# Side-chain edits in a minibinder against a thermonuclease family protein

The target was a thermonuclease family protein from Rhizobiaceae, or possibly one domain of it. Its binding site consisted mostly of loops and strands, with aromatic side chains set among acidic residues and arginines.

Target sequence: MPVPSVDRQATTAAIDRDAVRPPAPIPAAVQITMCGSGARINCVVDGDTIWLGGQNIRIADIDTPEIFSPQCAAERERGERAARRLQQLVNAGPIELRRGLRDEDRYGRKLRTLHRGGRSLGDILVAEGLARKWDGARRGWCA

Starting 75-residue minibinder: QTLEEILSNPERAEAFIERFLSSSEEERVRMAREKAGPNAQDIARDVYQKNEEEYRKNPRAAELMKRFIRALKDP

Predicted complex (target, then binder):
């Protein structure tokens, strides 16, 4: 039974267990929350906007329904589902941030796509009906 | 005056947003970044939510604020 010889330790893996007591559990990773009224460091604003490491990120490959200024109840409801689903996806494991040609949008938000295992998290939201691919034009979410 | 201060008063928000929406794309970017740096949309959303009752009493300002937040969403 092969065991990988490459050690891909998290930052806390440096704790060495020289003591005779049982090893302490690895501290839980910081979980991303929904954004509140305090300082924003690691939280979801809506399905295409997130704060990571204190950076305001527009998820560049998708557009999601509005939560704060919806044009109809259906838009708000789907936007809320998209935001919570994004939170779940980010919290499910490590993600890879990718940058395209532009580092920032016109208003100064960082432009990134979020990936896991080579698959865009934005693509997952699109497949679930919670986002659309961003092609340069906004489309409505109301009938 | 900061964007937060402007938008906390729906009547001031109304005037600012009317100028913003009637401006060229380049001027919109300048106006937003001058007042809020890279955080204009985030500030607008937060202020709208915090002042929901005042905006409810002023439907025109509320409609303009929704248009403002949507205009800032495009990357």
């Amino acid at each position: 039974m092969p065991v990988p010889s490459v050690d891909r330790q998290a930052t806390t893996a440096a704790i060495d267990r020289d003591a005779v007591r049982p090893p302490a559990p690895i501290p839980a990773a910081v979980q991303i929350t929904m954004c509140g009224s305090g300082a924003r460091i690691n939280c979801v604003v809506d399905g295409d906007t997130i704060w990571l490491g204190g950076q305001n990120i527009r998820i560049a490959d998708i557009d999601t329904p509005e939560i704060f200024s919806p044009q109809c109840a259906a838009e708000r409801e789907r936007g809320e589902r998209a935001a919570r689903r994004l939170q779940q996806l980010v919290n499910a494991g490590p993600i890879e941030l990718r940058r395209g040609l532009r580092d920032e949008d016109r208003y100064g938000r960082k432009l990134r796509t979020l990936h896991r295992g080579g698959r865009s998290l934005g693509d997952i939201l699109v497949a679930e009906g919670l986002a659309r691919k961003w092609d340069g034009a906004r489309r409505g979410w109301c009938a | 005056q900061t964007l937060e201060e402007i938008l906390s008063n729906p009547e001031r928000a109304e005037a600012f947003i009317e100028r913003f929406l009637s401006s060229s794309e380049e001027e919109r970017v300048r106006m937003a970044r001058e007042k809020a740096g890279p955080n204009a949309q985030d500030i607008a959303r937060d202020v709208y939510q915090k002042n929901e009752e005042e905006y409810r009493k002023n439907p025109r300002a509320a409609e303009l604020m929704k248009r403002f937040i949507r205009a800032l969403k495009d990357p």

The binder's third helix lay against target Arg106 and Tyr107, and its fourth reached target Arg40, Trp51 and Phe68. Its fifth helix and tail met an acidic patch (Asp48, Asp63, Glu66) and neighbouring target residues.

All structures, and all gains, losses and unchanged results, were estimated by computation rather than measured. Each step applied one edit to the best design so far, and only improvements were carried forward.

## Step 1: Ala32Phe

Binder Ala32, in the third helix, rested against target Tyr107. Replacing it with phenylalanine was expected to reduce affinity. The new ring still touched that tyrosine, but binder Val29 and Arg33 no longer did, and binder Gln41 lost its hydrogen bond to target Arg109. The added bulk probably held neighbouring residues away from the target.

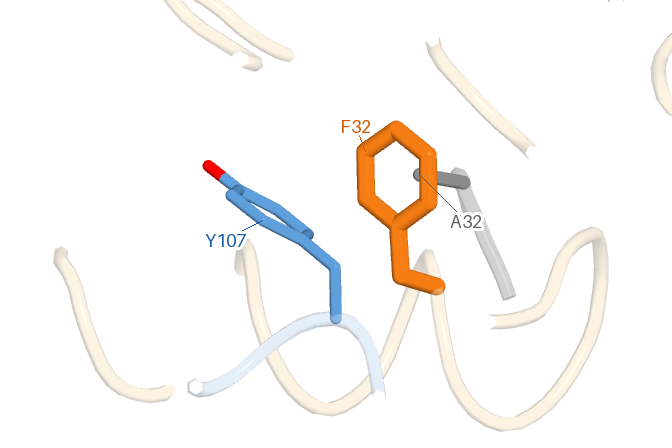
Ala32Phe beside target Tyr107, with the old side chain in gray, the new one in orange and the target in blue. Dashes in these pictures mark polar contacts in a single prediction; a bond that most other predictions lack is treated as absent in the text.

## Step 2: Arg70Gly

In the fifth helix, binder Arg70 formed a salt bridge with target Glu75, touched Gln71, and made hydrogen bonds with Ser69 and Arg138. Glycine left predicted affinity essentially unchanged. It only grazed target Arg138, so the lost contacts may have been offset by relief of repulsion between the two arginines.

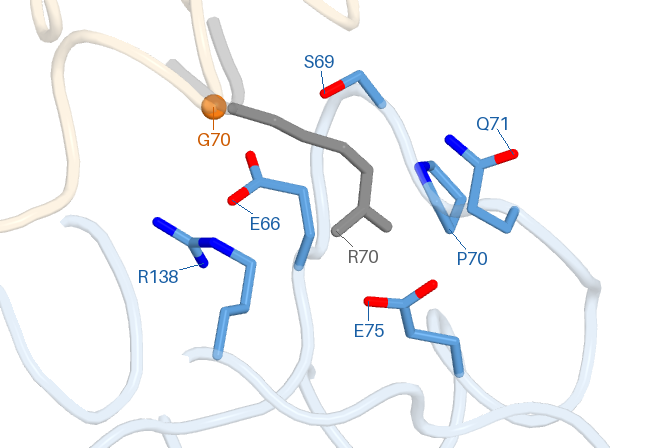
Arg70Gly with target Ser69, Gln71, Glu75 and Arg138.

## Step 3: Glu25Gln

Binder Glu25, in the third helix, lay against target Arg106 and paired with its charge. The edit to glutamine was expected to make little difference to affinity. The neutral amide kept the packing without the salt bridge, suggesting that this charge pair contributed little.

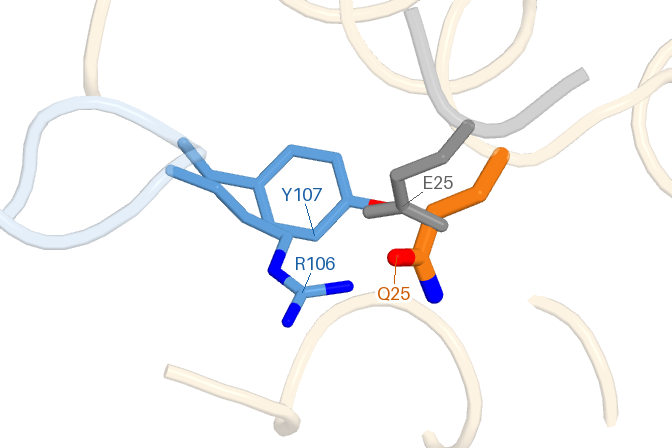
Glu25Gln near target Arg106 and Tyr107.

## Step 4: Arg45Ile

From the fourth helix, binder Arg45 touched target Val45 and Phe68 and formed salt bridges with Asp46 and Glu66. Isoleucine was expected to enhance affinity, and the edit was carried forward.

Ile45 retained only the contact with target Phe68, while binder Lys73 gained packing against target Glu66. A compact hydrophobic side chain probably suited the aromatic ring better. Salt bridges do not always repay the cost of stripping water from their charges.

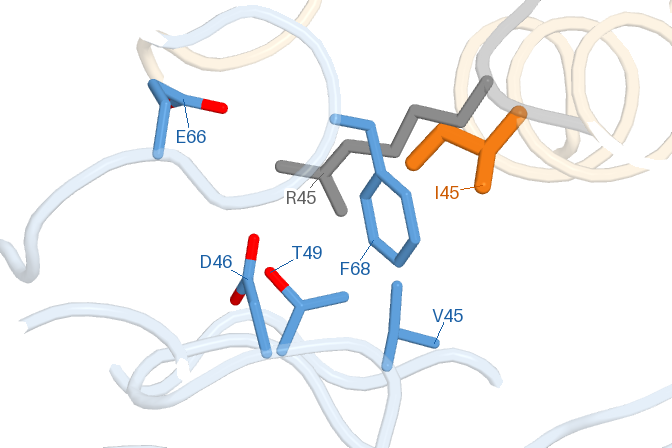
Arg45Ile with target Val45, Asp46, Glu66 and Phe68.

## Step 5: Pro38Val

Binder Pro38 sat in the loop before the fourth helix, against target Gly108. With valine there, predicted affinity fell below that of the Arg45Ile design. Valine touched the same glycine, so the contacts did not explain the loss. Proline restricts backbone rotation and may have held the loop in a useful shape.

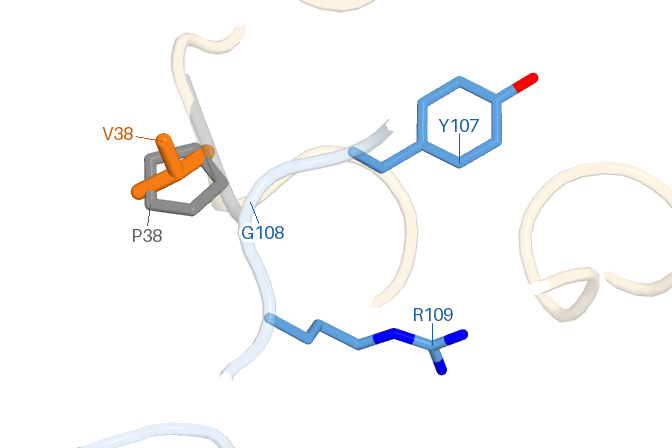
Pro38Val beside target Tyr107, Gly108 and Arg109.

## Step 6: Ala71Glu

Binder Ala71, in the fifth helix, made only glancing contact with target Tyr107. Glutamate was expected to leave affinity about the same and was not adopted at this step. It formed a hydrogen bond with that tyrosine, and binder Arg33 gained a salt bridge with target Glu104. These gains may only have balanced the cost of partly burying a charge.

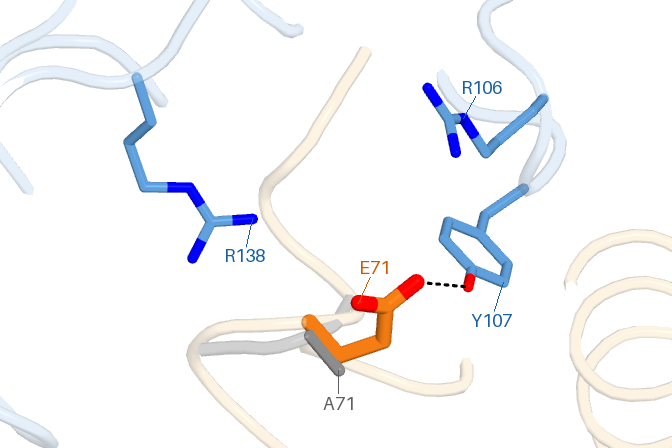
Ala71Glu with target Arg106, Tyr107 and Arg138.

## Step 7: Ile45Leu

Binder Ile45, which leaned on target Phe68, was exchanged for its isomer leucine. This was expected to reduce affinity, so isoleucine stayed. Leucine still reached the ring, but binder Gln49 lost contact with it. Shape therefore seemed to matter alongside hydrophobicity, with branching nearer the backbone giving the better fit.

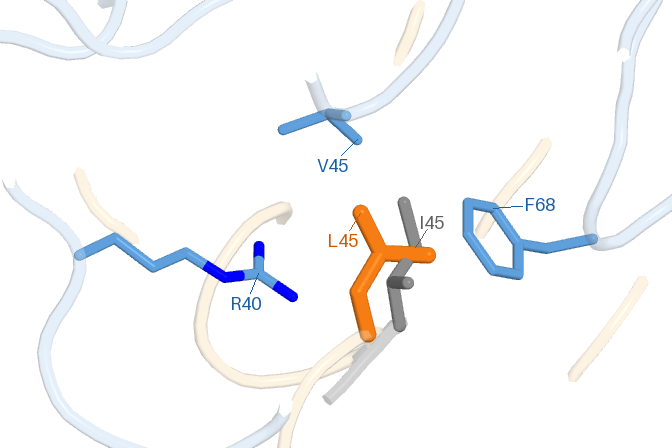
Ile45Leu with target Arg40, Val45 and Phe68.

## Step 8: Ala32Tyr

Tyrosine replaced binder Ala32, whose methyl group faced target Tyr107. The edit was expected to reduce affinity sharply. The complex could not be modelled reliably, leaving no new contacts to interpret. Crowding by a large ring was a plausible cause, as with phenylalanine.

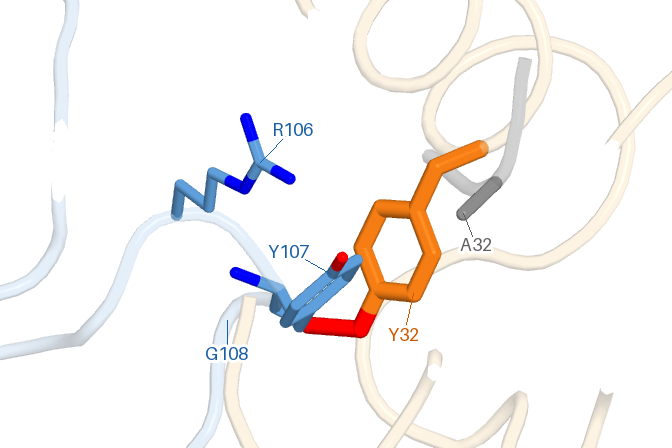
Ala32Tyr with target Arg106, Tyr107 and Gly108.

## Step 9: Ala32Met

The same binder alanine beside target Tyr107 was changed to flexible, unbranched methionine. A reduction in affinity was predicted. Met32 touched the tyrosine while binder Val29 and Arg33 lost their packing on it, so flexibility apparently did not compensate for extra volume.

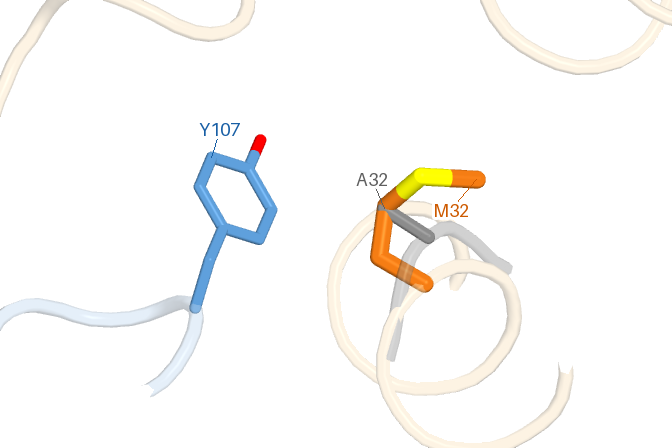
Ala32Met beside target Tyr107.

## Step 10: Arg70Phe

Binder Arg70, in contact with target Ser69, Gln71, Glu75 and Arg138, became phenylalanine. The change was expected to reduce affinity. The ring settled against target Glu66 and Arg138, while binder Gln49 separated from target Phe68 and binder Ile69 from target Ser69. Because glycine had been tolerated, a poor fit of the ring in these polar surroundings was a likelier cause than the missing salt bridge alone.

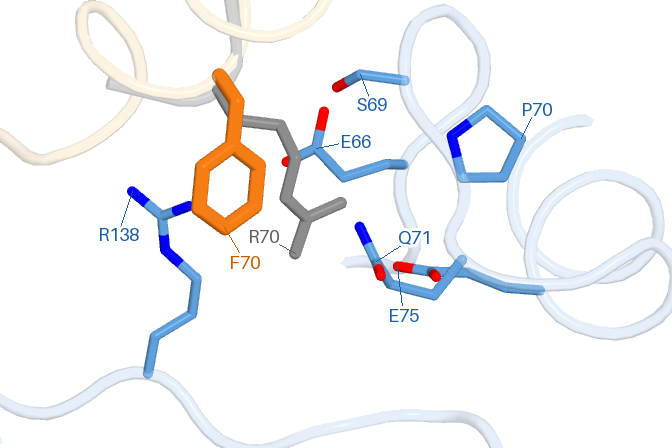
Arg70Phe among target Glu66, Ser69, Glu75 and Arg138.

## Step 11: Asp42Pro

Binder Asp42, in the fourth helix, lay against target Arg40 and Trp51, making a salt bridge with the former and a hydrogen bond with the latter. Proline lowered the computed affinity. It still touched the tryptophan and bonded to the arginine through its backbone, but both polar side-chain interactions disappeared, as did the salt bridge from binder Lys73 to target Asp63. The carboxylate probably mattered, although proline may also have strained the helix.

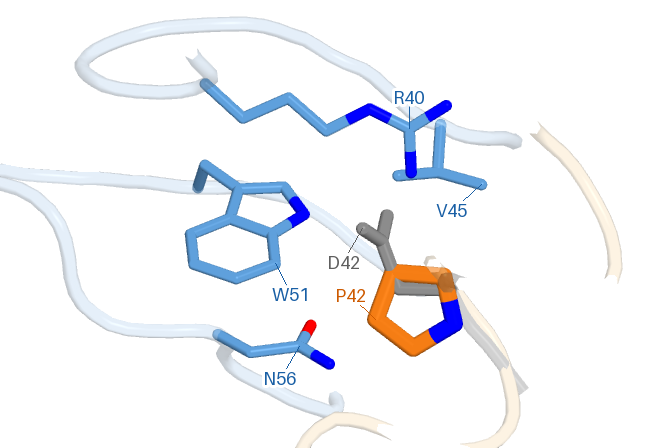
Asp42Pro with target Arg40, Val45, Trp51 and Asn56.

## Step 12: Ala32Leu

Leucine, which generally suits helices, replaced binder Ala32 against target Tyr107. It was expected to reduce affinity. Leu32 kept the tyrosine contact and backbone hydrogen bonds appeared elsewhere, but binder Arg33 again lost its packing on the ring. All four larger residues had fared worse than alanine, pointing to a tight space.

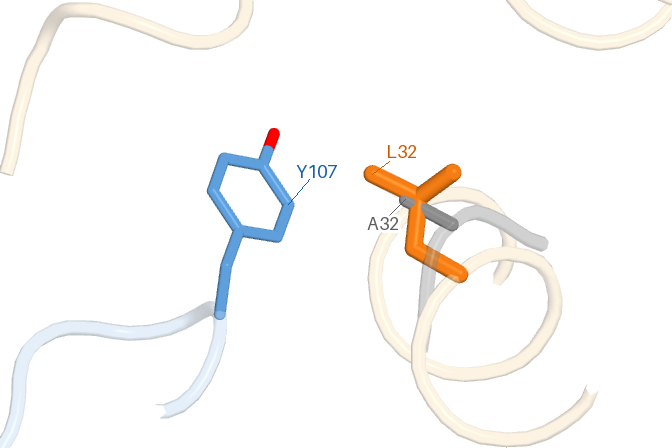
Ala32Leu beside target Tyr107.

## Step 13: Arg70Gln

Binder Arg70, the salt-bridge partner of target Glu75, was changed to polar, uncharged glutamine. Affinity was predicted to fall. Gln70 hydrogen-bonded to target Ser69 and lay against Glu66 and Arg138, while binder Arg33 lost a hydrogen bond to the backbone of target Arg106. Like phenylalanine, and unlike glycine, glutamine may have disturbed the fit by taking up room without replacing arginine's interactions.

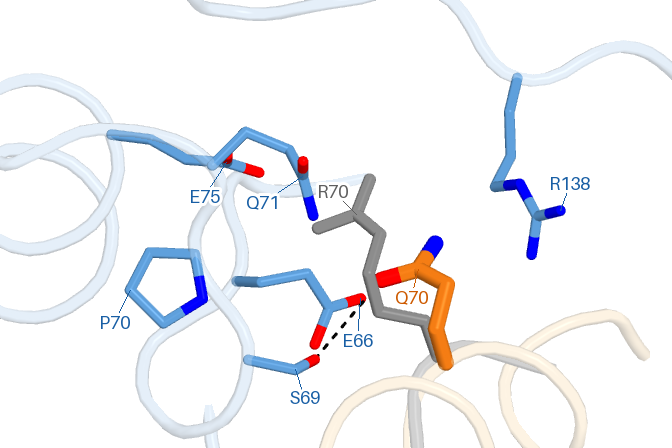
Arg70Gln among target Glu66, Ser69, Glu75 and Arg138.

## Step 14: Val29Gly

Binder Val29, in the third helix, pressed against target Arg106 and Tyr107. Removing its side chain was expected to enhance affinity, and Val29Gly/Arg45Ile became the best design so far.

Gly29 hardly reached either residue, but binder Phe20, from the second helix, now met target Tyr107, and the backbone of binder Pro38 hydrogen-bonded to target Asn56. The freed space probably let the binder seat better, outweighing a lost contact between binder Gln49 and target Phe68.

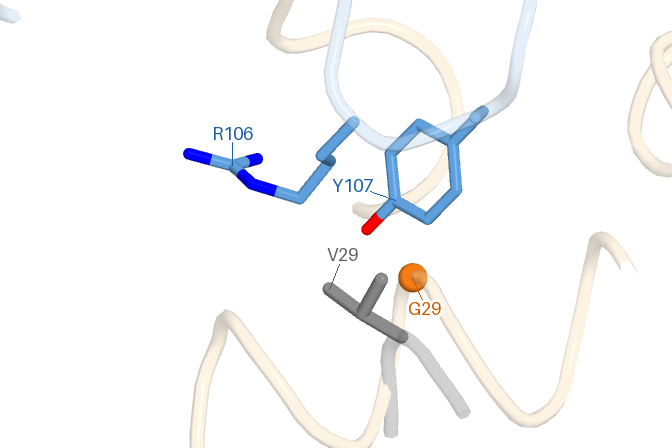
Val29Gly beside target Arg106 and Tyr107.

## Step 15: Ile43Val

Binder Ile43, in the fourth helix, had no persistent contact with the target. Shortening it to valine had no appreciable effect on predicted affinity. Valine also lacked a steady partner on the target, which probably explained why the small change was tolerated.

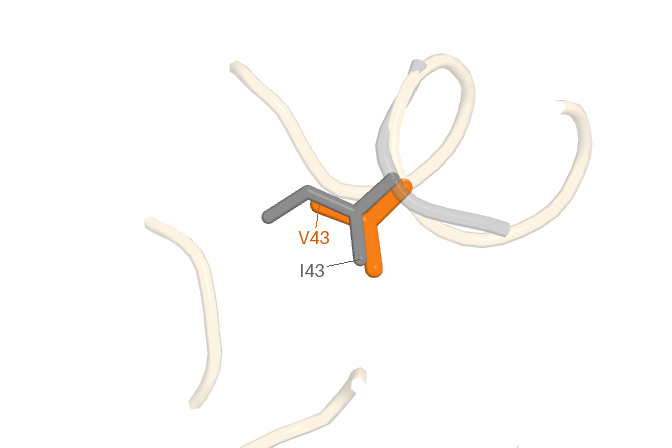
Ile43Val, with no target residue near enough to be drawn.

## Step 16: Ala71Glu

In the Val29Gly/Arg45Ile design, binder Ala71 hydrogen-bonded through its backbone to target Tyr107. Glutamate was expected to enhance affinity here, and it was kept.

Glu71 formed a hydrogen bond with target Tyr107 and a salt bridge with Arg106, which gave up its pairing with binder Glu25. The Glu71 bridge had been absent in step 6, when the same edit was neutral. Removing binder Val29 may have made the arginine accessible from the fifth helix, so that one edit's value depended on another.

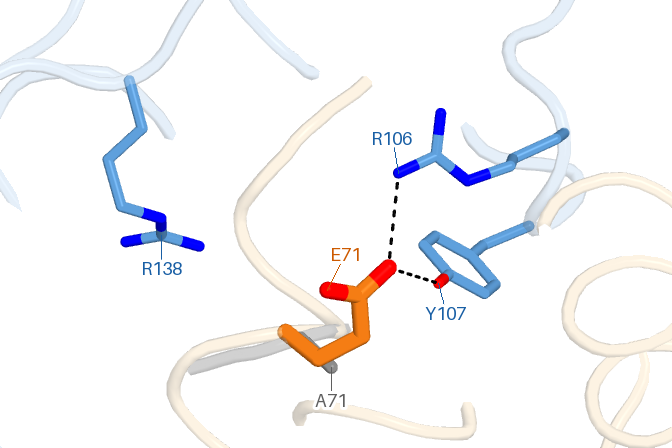
Ala71Glu near target Arg106, Tyr107 and Arg138.

## Step 17: Glu25Asp

Binder Glu25, now only brushing target Arg106, was shortened to aspartate. Affinity was expected to stay level with that of the best design so far. Asp25 touched that arginine, and binder Glu71 gained a salt bridge with target Arg138, while binder Arg33 lost contact with target Gly108. As with glutamine earlier, position 25 seemed to tolerate a conservative change.

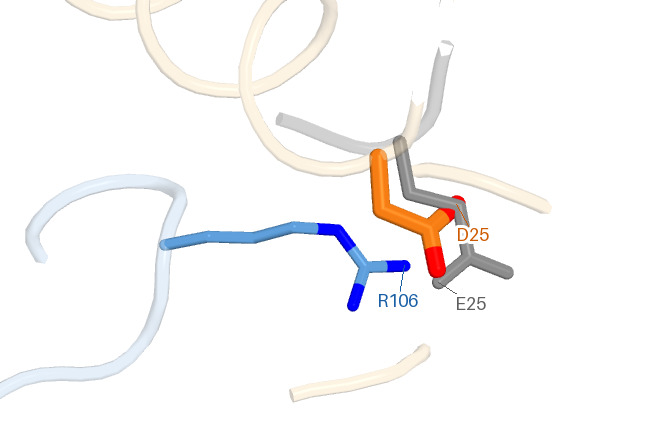
Glu25Asp beside target Arg106.

## Step 18: Lys50Arg

Binder Lys50, in the fourth helix, made marginal contact with target Ser37. Arginine was expected neither to enhance nor to reduce affinity appreciably. It preserved the charge and found no lasting partner on the target, consistent with a peripheral position.

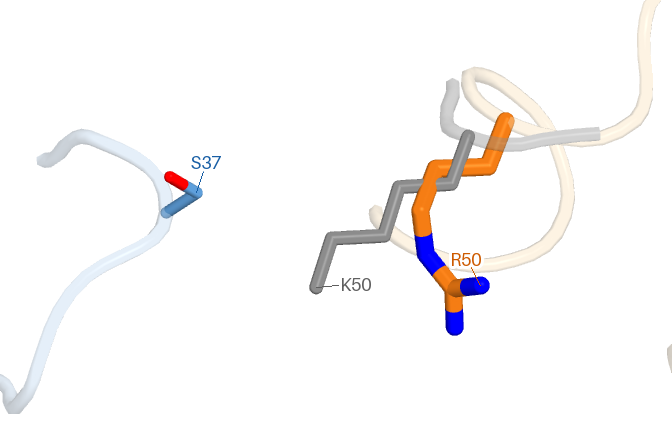
Lys50Arg near target Ser37.

## Val29Gly/Arg45Ile/Ala71Glu

The best design overall combined the edits from steps 4, 14 and 16. Together they were expected to enhance affinity greatly over the starting design, and the interface was modelled with confidence.

Final sequence: QTLEEILSNPERAEAFIERFLSSSEEERGRMAREKAGPNAQDIAIDVYQKNEEEYRKNPRAAELMKRFIRELKDP

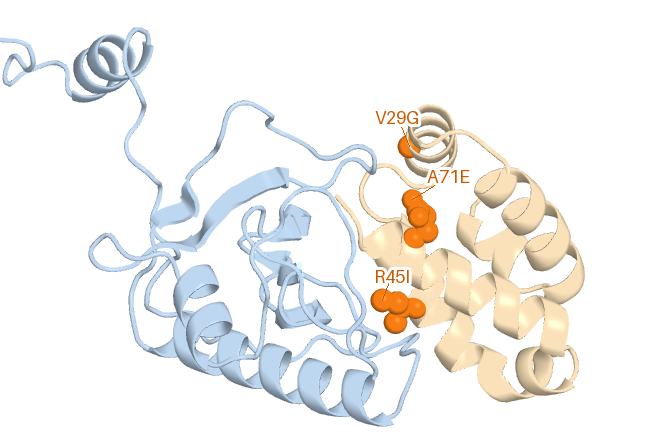
The whole final complex, with the target in pale blue, the binder in pale orange and the edited side chains as orange spheres.

## What the predictions favored

Around target Arg106 and Tyr107, the predictions favored small residues on the binder's third helix, glycine at 29 and alanine at 32, with binder Phe20 and Arg33 lying against the tyrosine. Once position 29 was glycine, they also favored glutamate at binder position 71, where it engaged both target residues. Elsewhere on the binder, they preferred proline at 38, aspartate at 42 facing target Arg40 and Trp51, and isoleucine over arginine or leucine at 45 against target Phe68.

Binder Lys73 paired with target Asp48 and Asp63, and binder Asp74 and Pro75 rested on target Trp134, although no edit tested their importance. Conservative edits at binder positions 25, 43 and 50 made little difference.

The predictions argued against larger side chains at binder position 32, valine at 38, proline at 42, and phenylalanine or glutamine at 70, where arginine and glycine fared alike. Overall, they favored a close, uncrowded fit against the target's aromatic rings, supported by acidic side chains within reach of target Arg40 and Arg106.